# Reshaping a nanobody against MarA, side chain by side chain

The target is MarA, the multiple antibiotic resistance protein of Enterobacterales, a transcriptional activator. The site is mostly helical, with a few loop residues, and mixes hydrophobic patches with charged and polar side chains.

Target sequence: MSLRKSVLKKIIEAVDTFSLDGYRLDDIAEFSGYSKWHLQRIFKEHTGISLGEYIKHRKMHASAHDLLDKDNTILFVALLYGYESQQTYTRAFKRYFGISPGWFRNMNSSDRYKLLKEYKVPRINNDAQKLMA

Starting nanobody (VHH): QVQLVESGGGLVQAGGSLRLSCAASGSIFNVLNVGWYRQAPGKQRELVATISSGGITNYADSVKGRFTISRDNAKNTVYLQMNSLKPEDTAVYYCRHQLLRDGIVYNYWGQGTQVTVSS

Modelled complex:
């Protein structure tokens, strides 16, 4: 596996497990010999979207299922996924799914499943998806 | 589809230790992340610690150096070792399993276990 491919895999895994932070990105940079700036450029070239956008999309998609637990308020889910307020989360959720978190919570399970399967984040190109497999 | 049972909570004096367990049963596959969260009365539920499928751990600043998360894949069980407990650690502790299934992230929460730290 090339160094570039190995680095991309490490970044994607960290994002997908919600463990990427400034310290983790520093560690990957040190391992690879690439600057953090170069890591983000390489990521965008390969995936077609910025690292920041990818992180937001993965968090937003993952947050939806937490809305289904009756003990989770919409505010709690917003804060869990790094949003400053319920209002900011609701706006972002609507932008990505076309409906509010409250509406999503009250959908039947079949319609929720279909919505999540049709994940509508700006698409990571086929090469990035192949790397993730 | 996934059932989570927390155990190991109880009453302990400040400075003491407890070990929480979260046993998972059901369709346990493609686990992305497992975490412990806590909620004190009148407060929001907060992150305590997480461990990824690859073994990457993350801790809240308030528990670093005192708490250790670990997992036993053969038993489908995740542990939280809590040392040097303080009254501010008093809360209901919940585990959450995050799974990837057919491109969808599924989050499962346990019922919680009470931890009470007396001064």
């Amino acid at each position: 596996m090339s160094l570039r491919k190995s680095v991309l895999k490490k970044i994607i895994e960290a994002v997908d497990t919600f463990s990427l932070d400034g310290y983790r990105l520093d560690d990957i940079a040190e391992f690879s010999g690439y600057s953090k700036w170069h890591l983000q450029r390489i990521f965008k070239e390969h995936t077609g979207i910025s690292l920041g956008e990818y992180i937001k999309h993965r968090k937003m998609h993952a947050s939806a299922h937490d809305l289904l637990d009756k003990d989770n308020t919409i505010l709690f889910v917003a804060l869990l996924y790094g949003y400053e307020s319920q209002q900011t989360y609701t706006r972002a959720f609507k932008r990505y799914f076309g409906i509010s978190p409250g509406w999503f919570r009250n959908m039947n399970s079949s319609d929720r499943y279909k919505l999540l399967k049709e994940y509508k984040v700006p698409r990571i190109n086929n090469d990035a998806q192949k790397l993730m497999a | 589809q996934v059932q989570l049972v927390e155990s190991g909570g109880g009453l302990v004096q400040a400075g003491g230790s407890l070990r929480l367990s979260c046993a998972a049963s059901g369709s346990i596959f493609n686990v992305l992340n497992v975490g412990w969260y806590r909620q004190a009365p009148g407060k929001q539920r907060e992150l305590v610690a997480t461990i990824s499928s690859g073994g990457i751990t993350n801790y809240a600043d308030s528990v670093k150096g005192r708490f250790t998360i670990s997992r036993d894949n053969a038993k489908n069980t995740v542990y939280l070792q809590m040392n040097s407990l303080k009254p501010e650690d008093t809360a209901v502790y919940y585990c959450r399993h995050q799974l990837l299934r057919d491109g969808i992230v599924y989050n499962y929460w346990g019922q919680g276990t009470q931890v009470t730290v007396s001064s």

Numbering runs sequentially along each chain and follows no antibody scheme. At the start, the binder's CDR3 loop lies against target A62, H65, D66, Y113, L116 and K117. Its CDR2 meets target T17, and its framework covers target F76, L79 and L80.

All structures and binding effects here are computed, not measured. Each variant is made from, and compared with, the baseline: the best design so far.

## 1. I104Y

The binder is changed by I104Y, and the prediction is a large impairment of binding. In CDR3, I104 rests against target Y113, L116 and K117. With tyrosine there, the binder has no reliable placement, which suggests that a long, rigid aromatic side chain fits this patch poorly. The starting design remains the baseline.

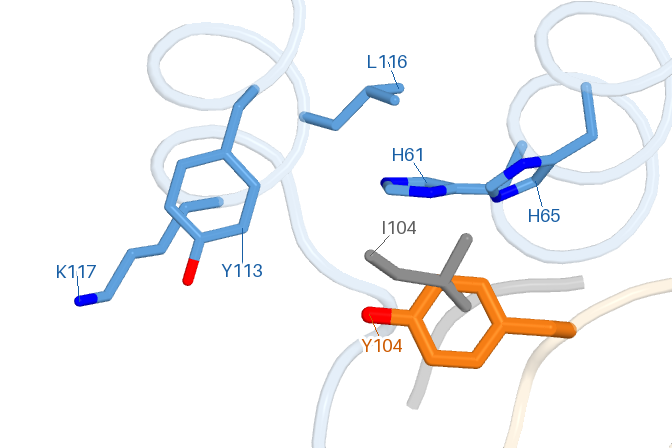
I104Y beside target Y113, L116 and K117, with the old side chain gray, the new one orange and target residues blue. These views use one predicted model apiece and draw its polar contacts as dashes; the discussion ignores those that don't recur across predictions.

## 2. S52A and N58W

Grafting S52A and N58W onto the baseline improves its predicted grip on MarA. Both lie in CDR2. Alanine 52 sits against target T17, as serine did. N58 had no consistent partner, whereas W58 meets target F18, plausibly burying more hydrophobic surface, though neither replacement is tested alone.

The gain comes even though binder R96 loses its salt bridge to target D66 and its hydrogen bond to target Y81, and binder W109 leaves target F76. Both replacements are carried forward.

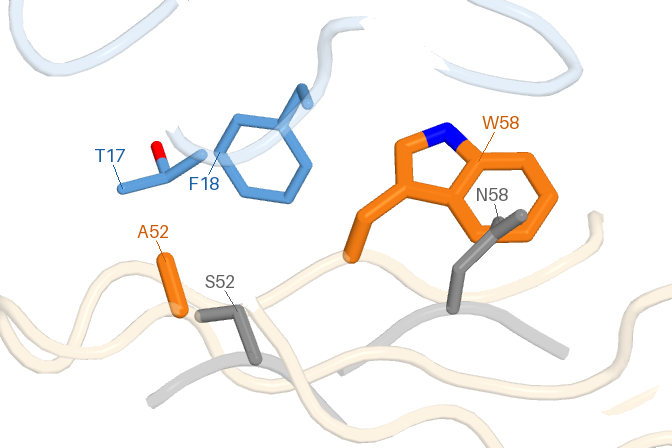
S52A and N58W with target T17 and F18.

## 3. T57W and R96Y

The T57W and R96Y variant, set against the baseline, is predicted to be a far weaker binder. In CDR2, T57 grazed target F31, and tryptophan finds no lasting contact. In CDR3, R96 brushed target L20 and D21, while tyrosine lies against target L80 with the nanobody docked differently. That new contact apparently cannot make up for the rearrangement. Neither replacement is kept.

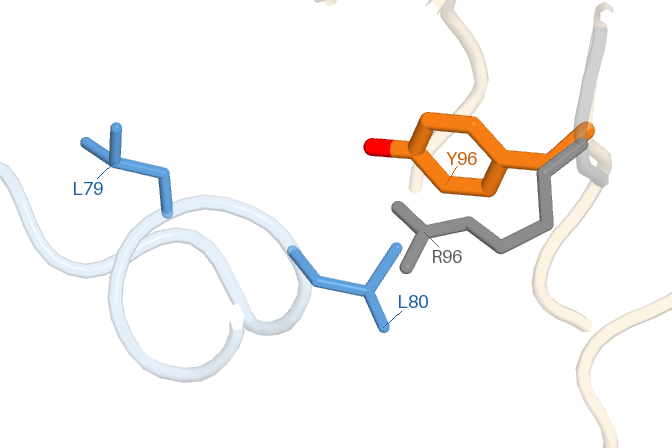
R96Y with target L79 and L80, the old binder overlaid on the new pose.

## 4. T57E and I104M

Changing the binder by T57E and I104M has essentially no net effect on computed binding. E57 trades a marginal contact with target F31 for one with T17. M104 keeps all of isoleucine's partners, suggesting that a flexible nonpolar chain also fits there.

Elsewhere, binder L32 reaches target R58, binder L100 meets target V121, and binder D102 forms a salt bridge with target K120. These additions bring no overall advantage, and the baseline stands.

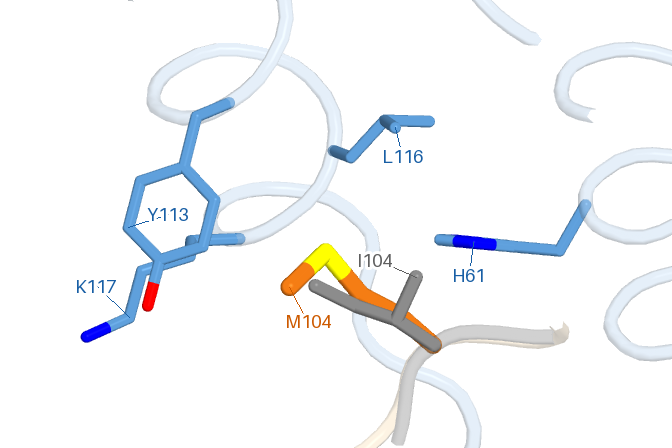
I104M with target H61, Y113, L116 and K117.

## 5. R96K and D102R

Introducing R96K and D102R greatly loosens the modelled grip. In the baseline's CDR3, R96 only skims the target, while D102 makes a backbone hydrogen bond to target K117. The variant has no dependable pose. Reversing a negative charge near target K117 and K120 could cause repulsion, but lysine at binder position 96 may also contribute. Both are dropped.

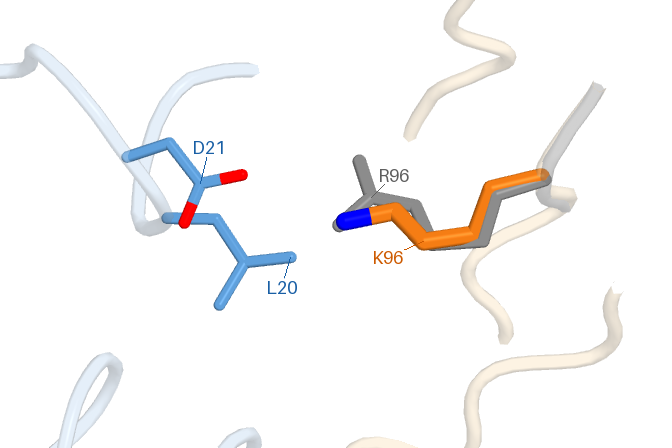
R96K near target L20 and D21, overlaid on the baseline pose.

## 6. N107D

The N107D variant is expected to bind far more weakly than the baseline. N107, in CDR3, hydrogen bonds to target D66, Y81 and the backbone of A62, and its own backbone bonds to target H65. Aspartate has nearly the same shape, but lacks the amide donor and would put a negative charge beside target D66. That probably explains why no convincing complex emerges. N107 stays.

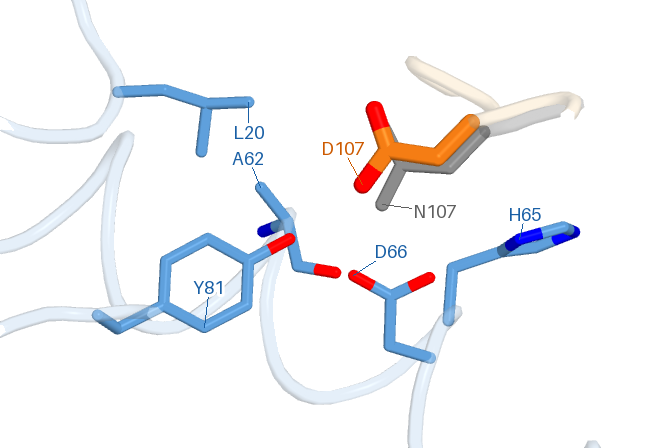
N107D among target A62, H65, D66 and Y81, overlaid on the baseline pose.

## 7. I104Y with A52 and W58 present

The binder, now carrying A52 and W58, is changed by I104Y. Predicted binding is again severely impaired. I104 still occupies the patch formed by target Y113, L116 and K117, and tyrosine again leaves the docking uncertain. The altered CDR2 does not appear to offset a poor fit in CDR3, so isoleucine is retained.

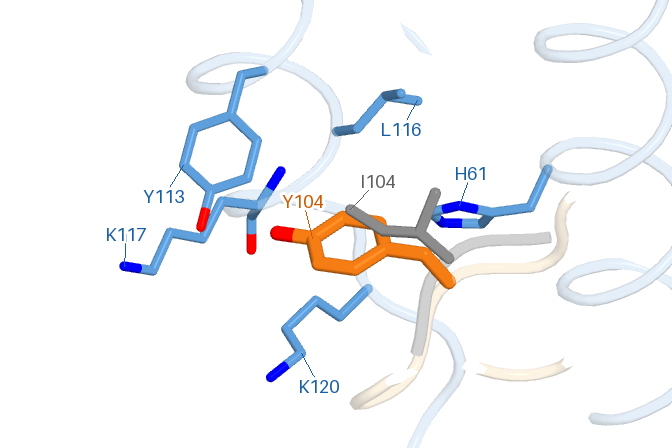
I104Y with target H61, Y113, L116, K117 and K120.

## 8. I56L

Grafting I56L onto the baseline tightens its predicted grip. This CDR2 side chain moves from target F31 to F18, and binder N33 gains packing against target T17. Leucine is the same size as isoleucine but branches one carbon farther from the backbone, so the benefit likely comes from shape. L56 joins the baseline.

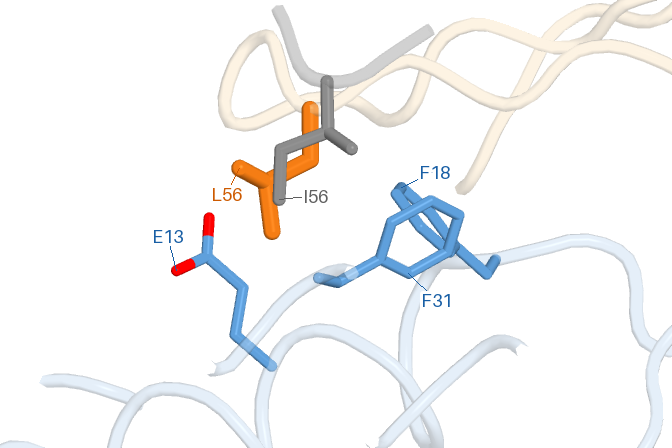
I56L with target E13, F18 and F31.

## 9. L56R and I104L

The variant carrying L56R and I104L is a far weaker binder by computation. The baseline has L56 on target F18 and I104 on target Y113, L116 and K117, but the variant cannot be placed with confidence. Exchanging a hydrophobic residue for arginine is the more drastic chemistry, although this pair alone cannot show which replacement matters. The baseline is unchanged.

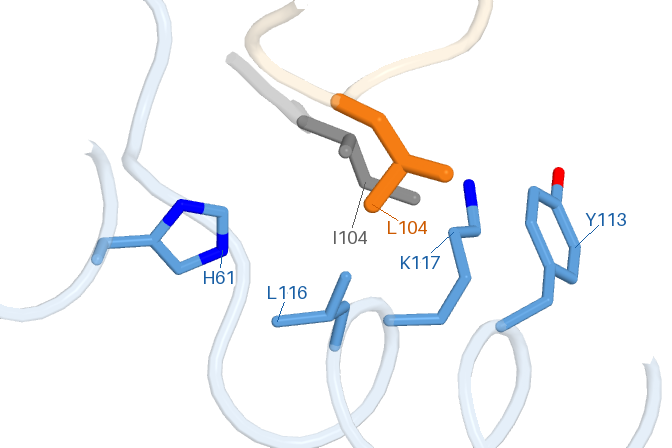
I104L near target Y113, L116 and K117, overlaid on the baseline pose.

## 10. L32I

The binder is changed by L32I, with about no net effect on predicted binding. In CDR1, L32 leaned on target T17, whereas isoleucine only grazes target D16 and R58. Binder N33 swaps packing on target T17 for a hydrogen bond to the D16 backbone, binder L56 moves from target F18 to E13, and binder L100 picks up target V121. Gains and losses seem to cancel, and L32 stays.

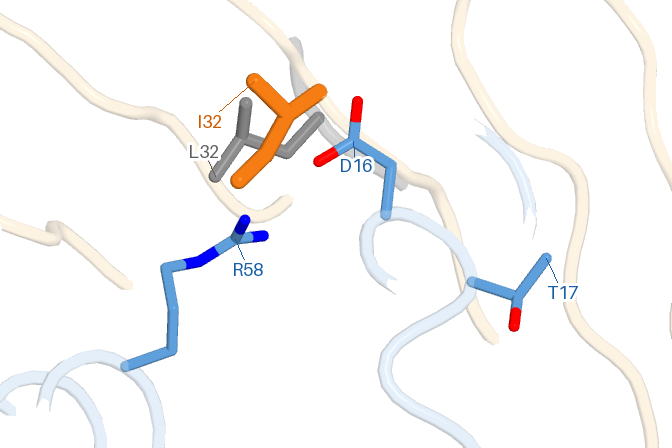
L32I with target D16, T17 and R58.

## 11. L56R

Placing L56R alone on the baseline sharply loosens its computed grip. Leucine's contact with target F18 disappears, arginine finds no stable partner, and the binder shifts. Although target E13 and E30 are nearby, no salt bridge forms, so this position seems to prefer nonpolar packing. L56R could by itself account for variant 9, and it is discarded.

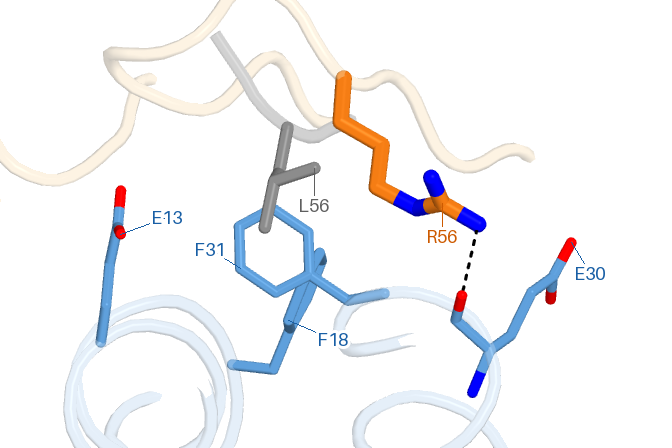
L56R with target E13, F18, E30 and F31.

## 12. W58V and I104A

Set against the baseline, the W58V and I104A variant is predicted to bind much more weakly. In this baseline, W58 lies against target Y23 and D27, and I104 holds its usual patch. With both side chains shortened, no trustworthy pose remains. Lost hydrophobic packing is a reasonable explanation, but the two effects cannot be separated. Neither replacement is adopted.

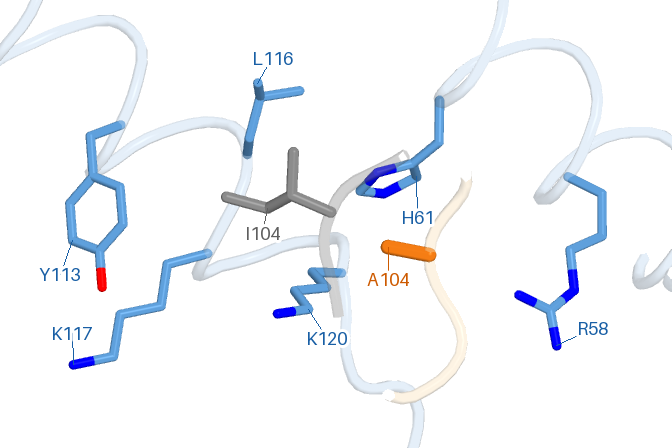
I104A with target H61, Y113, L116 and K117.

## 13. R101L

The replacement R101L leaves expected binding about the same. Neither arginine nor leucine at this CDR3 position engages MarA consistently, which may explain the tolerance. Elsewhere, binder L100 gains target V121, binder D102 forms a salt bridge with target K117, binder N33 loses target T17, and binder L56 trades target F18 for E13. The baseline keeps R101.

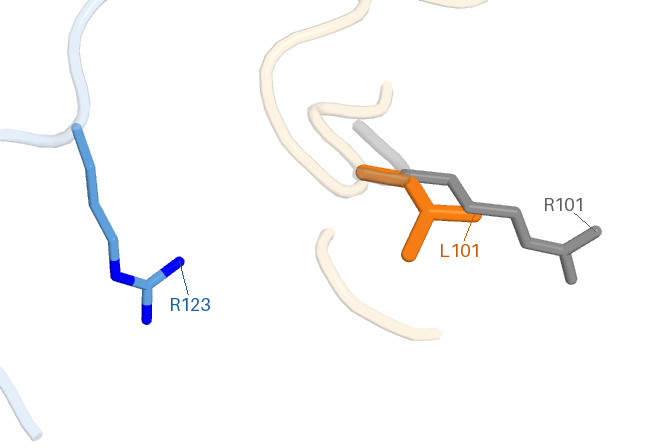
R101L with target R123.

## 14. V34T and I104L

Grafting V34T and I104L onto the baseline improves its modelled grip. Position 34, in CDR1, has no persistent contact before or after, and L104 touches the same target residues as I104. These direct contacts do not explain the gain, and neither replacement can claim it alone.

Around them, binder N33 moves its hydrogen bond from the backbone of target T17 to that of D16, binder T50 bonds to the target T17 backbone, and binder R45 meets target L80. Packing is lost between binder N33 and target T17, and between binder L56 and target F18. Both replacements are carried forward.

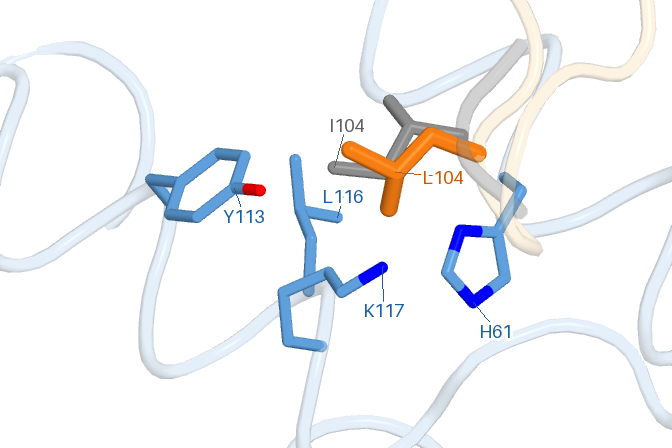
I104L with target H61, Y113, L116 and K117.

## 15. N33L and G103F

The N33L and G103F variant is computed to be a far weaker binder than the baseline, and its placement is unresolved. In CDR1, leucine cannot reproduce the side-chain hydrogen bond from N33 to the target D16 backbone. In CDR3, G103 bonds backbone to backbone with target V121, a close approach that phenylalanine may obstruct. Either could be responsible, and both are set aside.

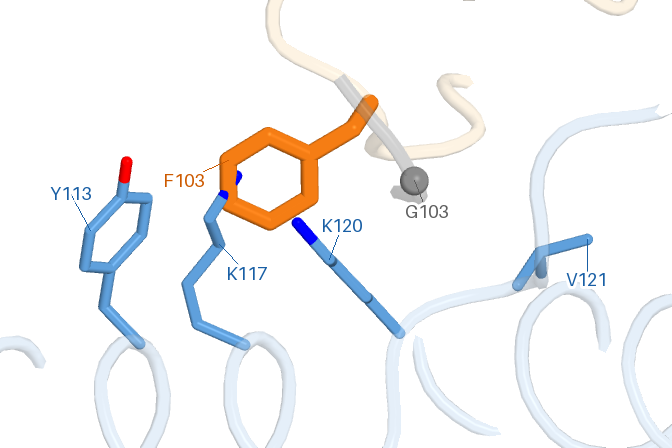
G103F near target Y113, K117, K120 and V121, overlaid on the baseline pose.

## 16. G54W

The binder is changed by G54W, and predicted binding is impaired. In CDR2, G54 hardly reached target E13, while tryptophan covers target E13, A14 and F31. Binder L56 and W58 also gain target F31 and G22, respectively. However, binder T50 loses its hydrogen bond to target T17, binder A52 leaves target D16, and binder L56 leaves target E13. The bulky ring seems to disturb its neighbours more than it helps, so glycine stays.

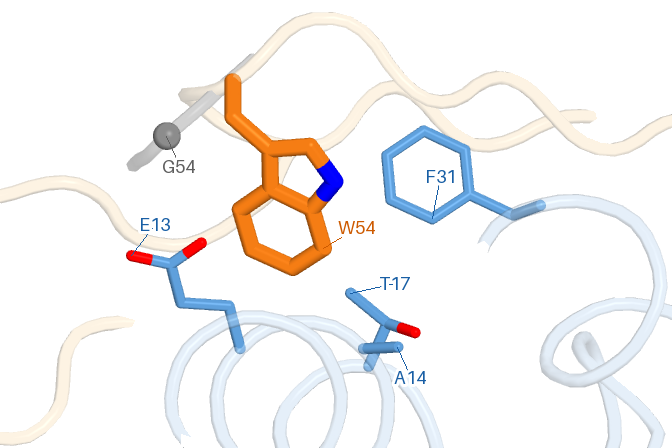
G54W with target E13, A14, T17 and F31.

## The resulting design

The best design is variant 14, carrying V34T, S52A, I56L, N58W and I104L. It is predicted to bind far better than the start, and its interface is modelled with confidence.

Final sequence: QVQLVESGGGLVQAGGSLRLSCAASGSIFNVLNTGWYRQAPGKQRELVATIASGGLTWYADSVKGRFTISRDNAKNTVYLQMNSLKPEDTAVYYCRHQLLRDGLVYNYWGQGTQVTVSS

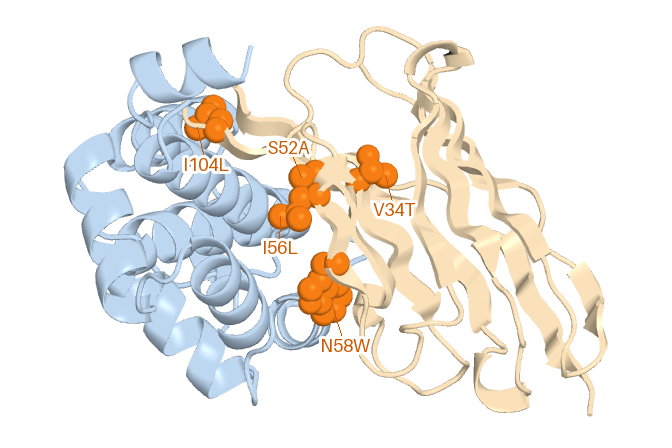
The final complex, with MarA pale blue, the nanobody pale orange and side chains that differ from the start as orange spheres.

## What MarA wants from a binder

In CDR3, the predictions favor a neutral amide at 107, bonding to target A62, D66 and Y81, and a medium-sized nonpolar side chain at 104 against target Y113, L116 and K117. Leucine, isoleucine and methionine all fit there. Binder D102 and G103 add backbone hydrogen bonds, while V105 and Y106 cover target H61, A62 and H65. Framework residues Y37, Q44, R45 and W109, never varied, hold the target's F76, L79 and L80 patch.

In CDR2, the favored combination is a small A52, a nonpolar L56 and an aromatic W58, which ends up against target S19 and R24. Polar side chains at binder positions 33 and 50 bond to the target backbone at D16 and T17.

The predictions disfavor tyrosine at binder position 104, aspartate at 107, arginine at 56 and tryptophan at 54. They also argue against replacing R96 or N33, reversing the charge at 102, enlarging 57 or 103, and shrinking 58 or 104, though that evidence comes only from paired replacements. Overall, they favor a close fit that preserves hydrogen bonding over simply adding contacts.